The target was 2-amino-4-hydroxy-6-hydroxymethyldihydropteridine diphosphokinase from Streptococcus.

Target sequence: MTKVYLSLGSNIGDKKAYLLAALERLEQLAQTSVTSVSSFYETAAWGKTDQDDFLNSCCELETDLTPQELLLACQNIEKELKRVRHEHWGPRTIDIDILLYGNETIATENLSVPHPYMTERAFVLVPLEEIAPQLQLNGQSISSYLAHLNVQEVRKLLV

Starting minibinder: VKYSLRELFDRMLGARSSLYSPEEQLMLIRVFRELAKENPEASKSQEAAIAFLSEFFKNAGAMLASPEFRKKFLKKQ

Predicted starting complex, target first:
């Protein structure tokens, strides 16, 4: 079993329901379990309006799927949740990004792990720190990266 | 409009989403899947589904607070 961290985001429709549906589908993957889930966090969308806010979360998986098998599975979940809305070419209802896959470094045409932009994104690092407070990225704490970001744009949804 | 048992569950969970963390909501989904398999009568009418789900959500807080339930359904072991 390999420990994996994912980032999930939704900005259209019932965002909480889409995040939960994605999490349920992830745990139903072969040889895979969801072992931790962050709170949901609201972030401002591109621009200055709250009308298009993203809802973001991170989760921890344990899996025997290979990185490529996991990537394909995540892509299929994104596609399936689009089909639930009956939109074949519409906006994405859910984005699932692989942040970390164990201690591996992966650089293929379609997969980069560690995720190349994760250390620049408060909407990734804030939920990630919640579930993995001791995690080191490039030998540095998550809190050290957050010190240089605008974390006020990321608001925790309280239960 | 008629909803399946799962659709009604999703709607009732959504209406209560501010009461539970995302991790707790996933735990409730796990419990729902197990209990629904054990109670096929819940799918035979809207009235049976509402009754089943009303009892489920009446007990949700107690289930989530139970160490036994958390050990079984919260996958941090």
């Amino acid at each position: 079993m390999t420990k994996v961290y994912l980032s999930l985001g939704s900005n259209i429709g019932d965002k909480k329901a889409y995040l939960l549906a994605a999490l349920e589908r992830l745990e139903q993957l072969a040889q895979t379990s969801v072992t931790s889930v962050s709170s949901f966090y609201e972030t401002a969308a591109w621009g200055k309006t709250d009308q298009d806010d993203f809802l973001n979360s991170c989760c921890e998986l344990e899996t025997d799927l290979t990185p490529q098998e996991l990537l394909l599975a995540c892509q299929n979940i994104e596609k399936e949740l689009k089909r639930v809305r009956h939109e074949h070419w519409g906006p994405r209802t859910i984005d699932i990004d692989i942040l970390l896959y164990g201690n591996e470094t992966i650089a293929t045409e379609n997969l980069s792990v560690p995720h190349p932009y994760m250390t620049e994104r408060a909407f990734v690092l804030v939920p990630l720190e919640e579930i993995a407070p001791q995690l080191q990225l490039n030998g540095q704490s998550i809190s050290s990266y957050l010190a240089h970001l605008n974390v006020q744009e990321v608001r925790k949804l309280l239960v | 409009v008629k909803y399946s048992l799962r659709e009604l569950f999703d709607r009732m969970l959504g209406a209560r989403s501010s009461l539970y963390s995302p991790e707790e909501q996933l735990m409730l989904i796990r419990v729902f899947r197990e209990l629904a398999k054990e109670n096929p009568e819940a799918s035979k009418s809207q009235e049976a589904a509402i009754a089943f789900l009303s009892e489920f959500f009446k007990n949700a807080g107690a289930m989530l607070a139970s160490p036994e339930f958390r050990k079984k359904f919260l996958k941090k072991q």

All structures and outcomes here were computed by a predictive model, and none was confirmed by experiment.

## Variant 1: Pro22

The first replacement was proline 22 to valine, in the binder's second helix, where the ring rested against target Ser39 and Phe40. Predicted affinity was much lower. No reliable binding arrangement emerged, suggesting that the compact, rigid ring mattered to the fit.

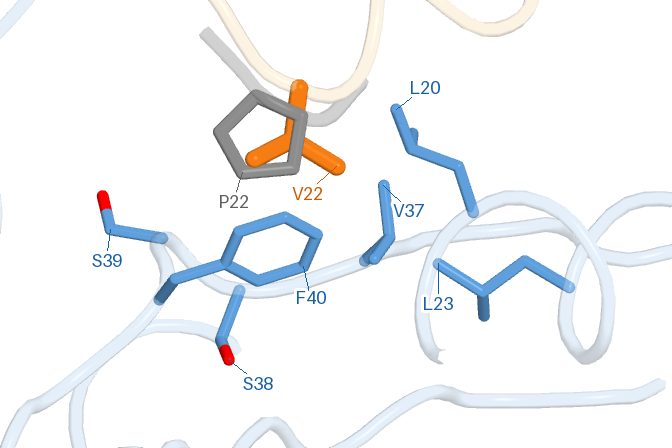
Proline 22 to valine, with the old side chain gray, the new one orange, and target residues including Ser39 and Phe40 blue. These views use one predicted model apiece and draw its polar contacts as dashes; some don't hold up in repeat predictions, and the text doesn't count them.

## Variant 2: Glu23

Changing glutamate 23 to lysine altered a second-helix residue that hydrogen-bonded to the backbone of target Val37. The variant ranked worse. Lysine only grazed Val37, probably because its side chain cannot accept a hydrogen bond. Binder Arg33 also lost its salt bridge to target Glu27 and settled against Gln28.

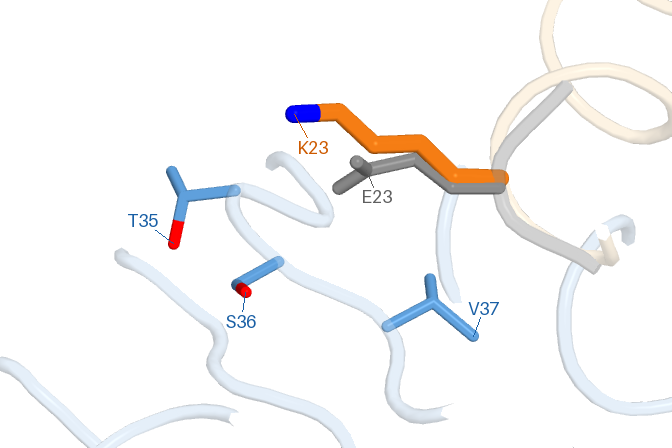
Glutamate 23 to lysine beside target Thr35, Ser36 and Val37.

## Variant 3: Pro22

Proline 22 to lysine again replaced the ring lying against target Ser39 and Phe40. The predicted effect was strongly negative. As with valine, the binder could not be placed with confidence, pointing to a preference for proline's shape or backbone constraint.

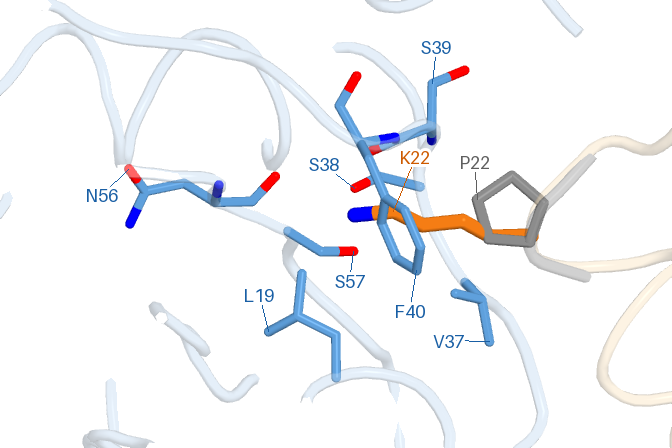
Proline 22 to lysine, overlaid on the earlier pose, near target Ser38, Ser39 and Phe40.

## Variant 4: Ser18

In the first helix, serine 18 to aspartate changed a residue that brushed target Leu158 and Val159. This was predicted to be helpful and was carried forward. Aspartate made only glancing contact with Val159, so the contacts did not explain the gain.

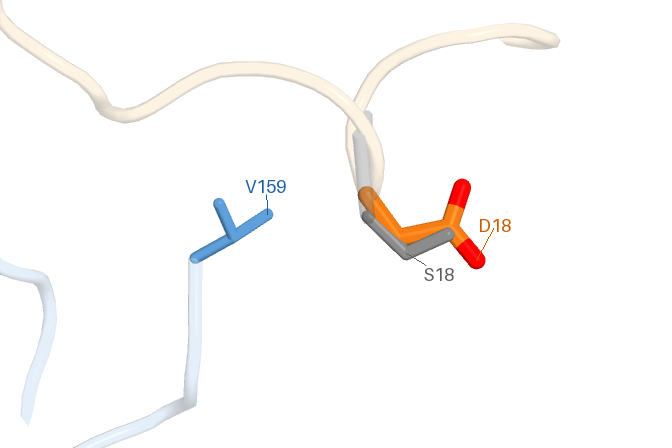
Serine 18 to aspartate beside target Val159.

## Variant 5: Asp18 and Lys76

Aspartate 18 to phenylalanine came with lysine 76 to aspartate. The former site skimmed target Val159, while the lysine, in the binder's tail, lay against target Thr35. The pair ranked far worse than the best design so far. No dependable pose resulted, and neither replacement could be blamed alone.

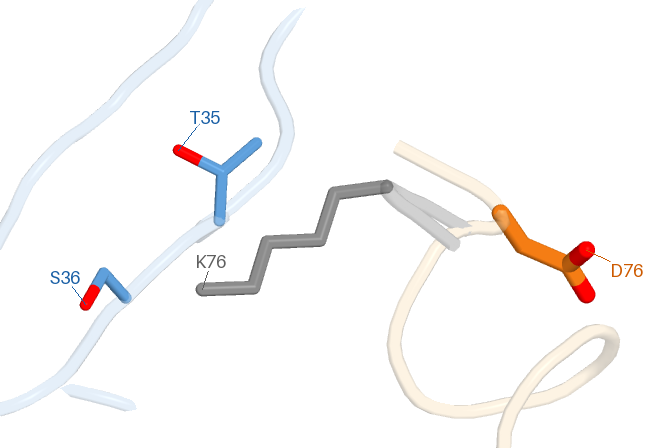
Lysine 76 to aspartate, overlaid on the earlier pose, near target Thr35 and Ser36.

## Variant 6: Arg33

Arginine 33 to histidine replaced a second-helix residue salt-bridged to target Glu24 and Glu27. By the score, this was far inferior. Histidine hydrogen-bonded to Glu24, and binder Leu26 lost contact with target Glu27. A shorter, mostly neutral side chain probably suited this acidic patch less well.

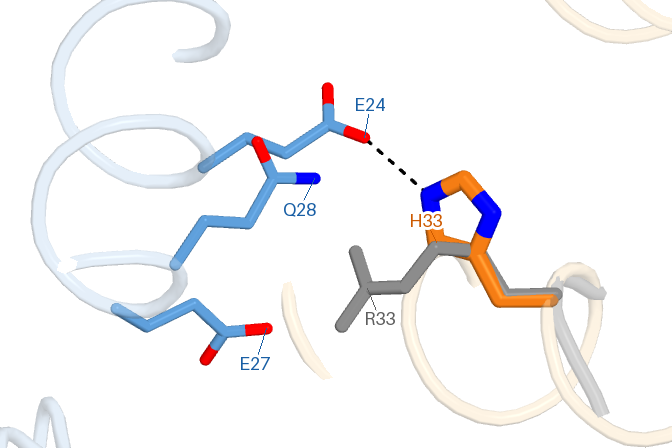
Arginine 33 to histidine with target Glu24, Glu27 and Gln28.

## Variant 7: Ile50 and Ser54

Isoleucine 50 to glutamine and serine 54 to aspartate were made together in the fourth helix, where neither residue had lasting contact with the target. Predicted affinity was higher, and both were kept. The new residues also stayed off the interface, leaving the gain unexplained by contacts and their separate contributions unknown.

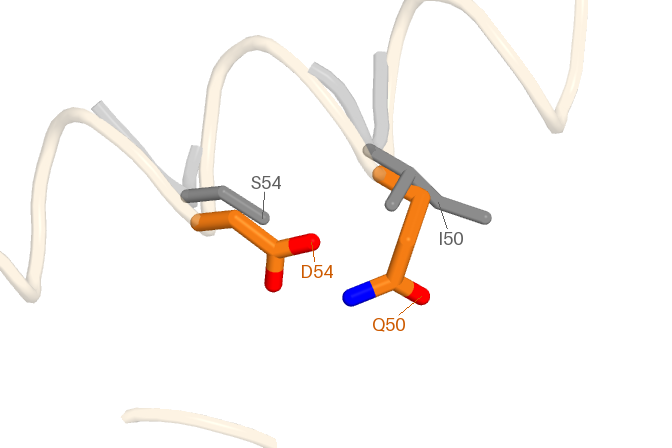
Isoleucine 50 to glutamine and serine 54 to aspartate, with no target residue close enough to draw.

## Variant 8: Arg6

Next came arginine 6 to phenylalanine, at a first-helix position that formed a salt bridge with target Glu24. It was predicted to be very harmful. The binder's placement became uncertain, plausibly because an uncharged ring could not supply that electrostatic anchor.

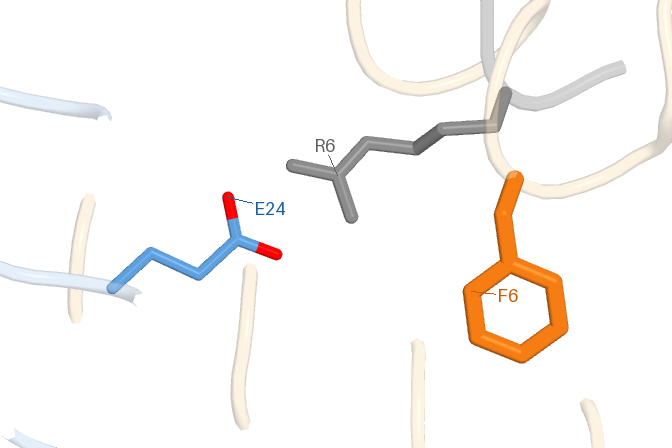
Arginine 6 to phenylalanine beside target Glu24.

## Variant 9: Asp18

Aspartate 18 to glycine removed a side chain that, in the best design so far, now formed a salt bridge with target Lys16. The variant ranked far worse. Glycine only skimmed target Val159. Losing the charge pair was a likely cause, and glycine may also have loosened the helix.

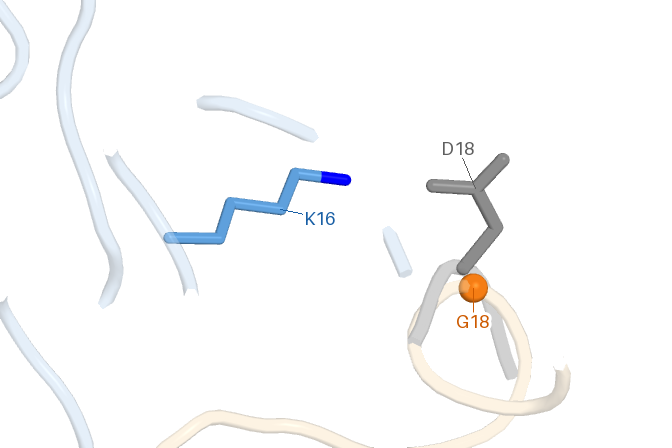
Aspartate 18 to glycine beside target Lys16.

## Variant 10: Gln25

Glutamine 25 to asparagine shortened a second-helix side chain resting on target Leu20. The predicted effect was negative. Asparagine still reached Leu20, so the contacts offered no clear reason, although its weaker helix-forming tendency may have contributed.

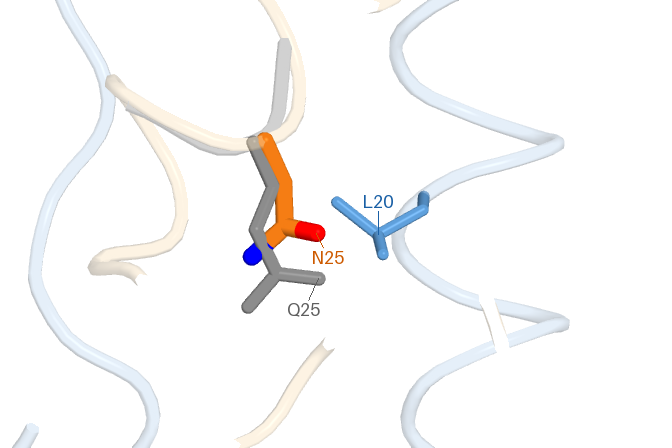
Glutamine 25 to asparagine beside target Leu20.

## Variant 11: Leu19 and Gln25

This variant combined leucine 19 to glutamate with glutamine 25 to isoleucine. The first-helix leucine grazed target Val159, and the glutamine lay on target Leu20. Predicted affinity was much lower. Glutamate found no consistent partner, isoleucine retained Leu20, and binder Leu26 lost its packing with target Leu23 and Glu24. That disturbance may have mattered, but either replacement could have caused it.

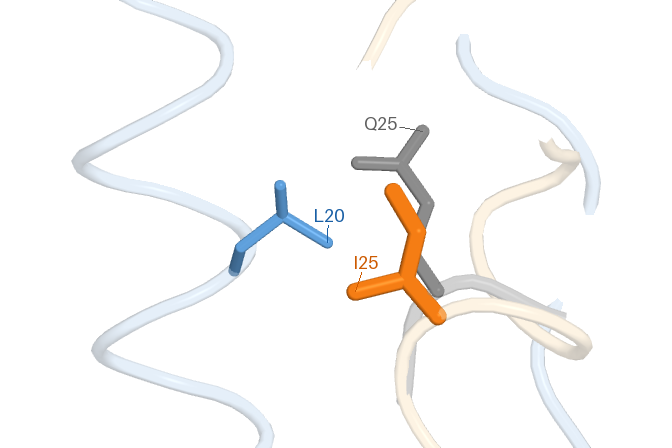
Glutamine 25 to isoleucine beside target Leu20.

## Variant 12: Ser17 and Lys75

Serine 17 to tyrosine, in the first helix, was paired with lysine 75 to glutamate, in the tail. Serine lightly touched target Lys16, and lysine brushed target Ser33, Val34 and Thr35. The result was inferior by the score. Tyrosine leaned against Lys16, while glutamate had no persistent contact. Their effects could not be separated.

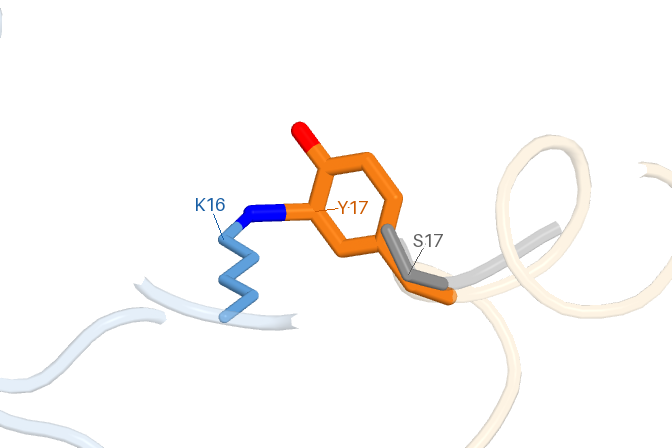
Serine 17 to tyrosine beside target Lys16.

## Variant 13: Ser17 and Arg30

Serine 17 to tryptophan accompanied arginine 30 to methionine. Serine grazed target Lys16; the second-helix arginine packed and salt-bridged with target Glu27 and hydrogen-bonded to the backbone of Val34. Together they were predicted to be very harmful. No convincing pose remained. Loss of arginine's polar contacts was a plausible cause, though tryptophan's bulk could also have interfered.

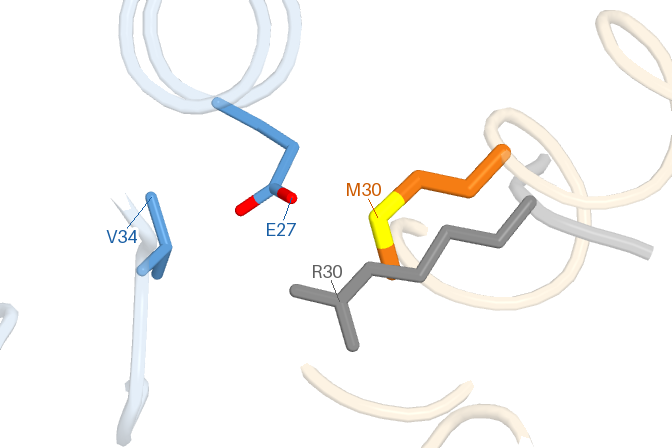
Arginine 30 to methionine with target Glu27 and Val34.

## Variant 14: Leu26

Leucine 26 to phenylalanine enlarged a second-helix residue nestled among target Leu23, Glu24, Glu27 and Val34. It ranked far worse. The ring exchanged Glu24 for Val37, and binder Glu23 lost its hydrogen bond to that valine's backbone. The site probably accommodated leucine better than a broad aromatic ring.

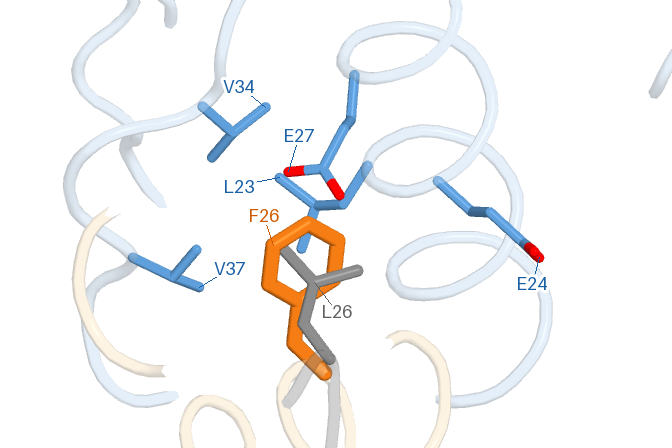
Leucine 26 to phenylalanine among target Leu23, Glu24, Glu27, Val34 and Val37.

## Variant 15: Asp10

Aspartate 10 to leucine changed a first-helix residue with no regular target partner. The predicted effect was positive, making this the best design so far. Leucine covered target Leu20 and Ala21, probably burying nonpolar surface that aspartate suited poorly.

The pose also shifted. Binder Arg11 gained a salt bridge to target Asp14, and binder Arg6 packed against target Glu24 while nearing the like-charged Arg25. In exchange, binder Pro22 left target Phe40, binder Gln25 left target Leu20, and binder Glu23 lost its hydrogen bond to target Val37.

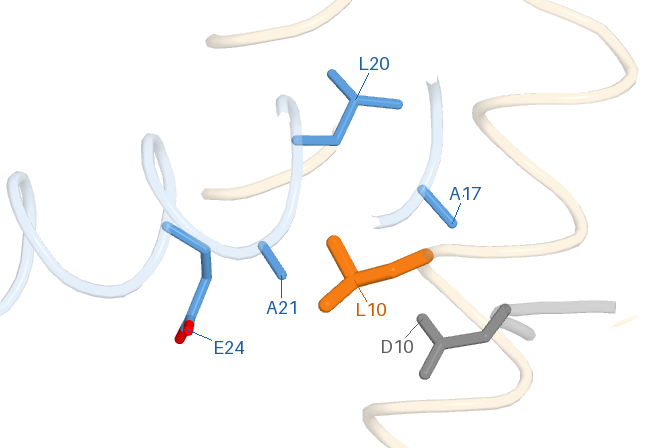
Aspartate 10 to leucine with target Ala17, Leu20, Ala21 and Glu24.

## Variant 16: Gly14 and Lys76

Glycine 14 to valine was combined with lysine 76 to glutamine. The first-helix glycine skimmed target Lys16 and Leu20. The lysine now lay against target Glu27 and Ser33, hydrogen-bonding to the backbones of Glu27 and Thr32. Predicted affinity was far lower. The complex had no trustworthy arrangement, perhaps through crowding by valine, weakened tail contacts, or both.

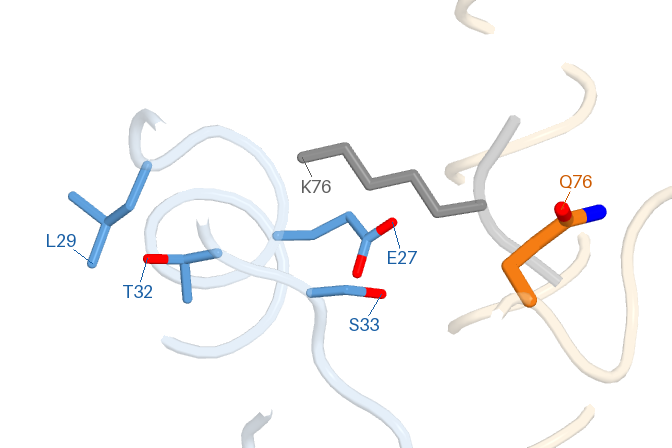
Lysine 76 to glutamine with target Glu27, Leu29, Thr32 and Ser33.

## Variant 17: Arg11

Arginine 11 to leucine replaced the first-helix residue salt-bridged to target Asp14. This variant ranked worse. Leucine lay against target Asp14 and Trp89, and binder Tyr3 and Gln25 picked up target His88 and Leu20, respectively, while binder Leu26 lost target Leu23. The added packing apparently did not repay the lost interactions.

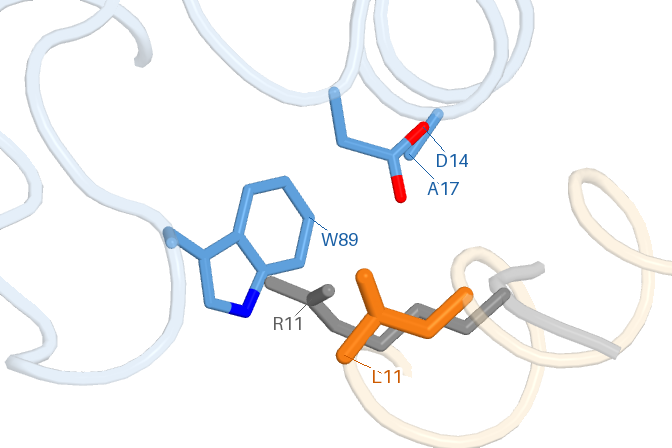
Arginine 11 to leucine with target Asp14, Ala17 and Trp89.

## The final design and the target's preferences

Variant 15 was the overall best and ranked far better than the start, with a confidently predicted interface. It carried aspartate 10 to leucine, serine 18 to aspartate, isoleucine 50 to glutamine and serine 54 to aspartate.

Final sequence: VKYSLRELFLRMLGARSDLYSPEEQLMLIRVFRELAKENPEASKSQEAAQAFLDEFFKNAGAMLASPEFRKKFLKKQ

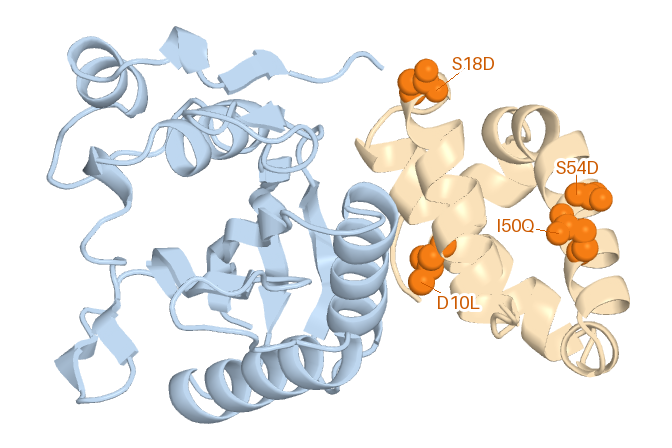
The final complex, with the target pale blue, the binder pale orange, and side chains differing from the start as orange spheres.

The predictions favored a nonpolar center flanked by complementary charges. Binder Leu10 and Leu13 covered target Leu20, binder Leu26 fitted against target Leu23 and Val34, and binder Ile29 rested on target Glu24. Proline was preferred at binder position 22, against target Val37 to Ser39.

Around these, binder arginines 6, 11 and 30 paired with target Glu24, Asp14 and Glu27, respectively. Binder Ser17 hydrogen-bonded to target Lys16, and binder Lys76 to the target backbone, although positions 17, 30 and 76 were never changed alone. Aspartate was favored at binder position 18, as were Glu23, Gln25 and Arg33, all judged before the pose shifted.

The predictions argued against replacing the binder's Pro22, putting phenylalanine at 26 or glycine at 18, and trading interface arginines for neutral residues. Added hydrophobicity was favored where it met nonpolar target surface without replacing a salt bridge to the target.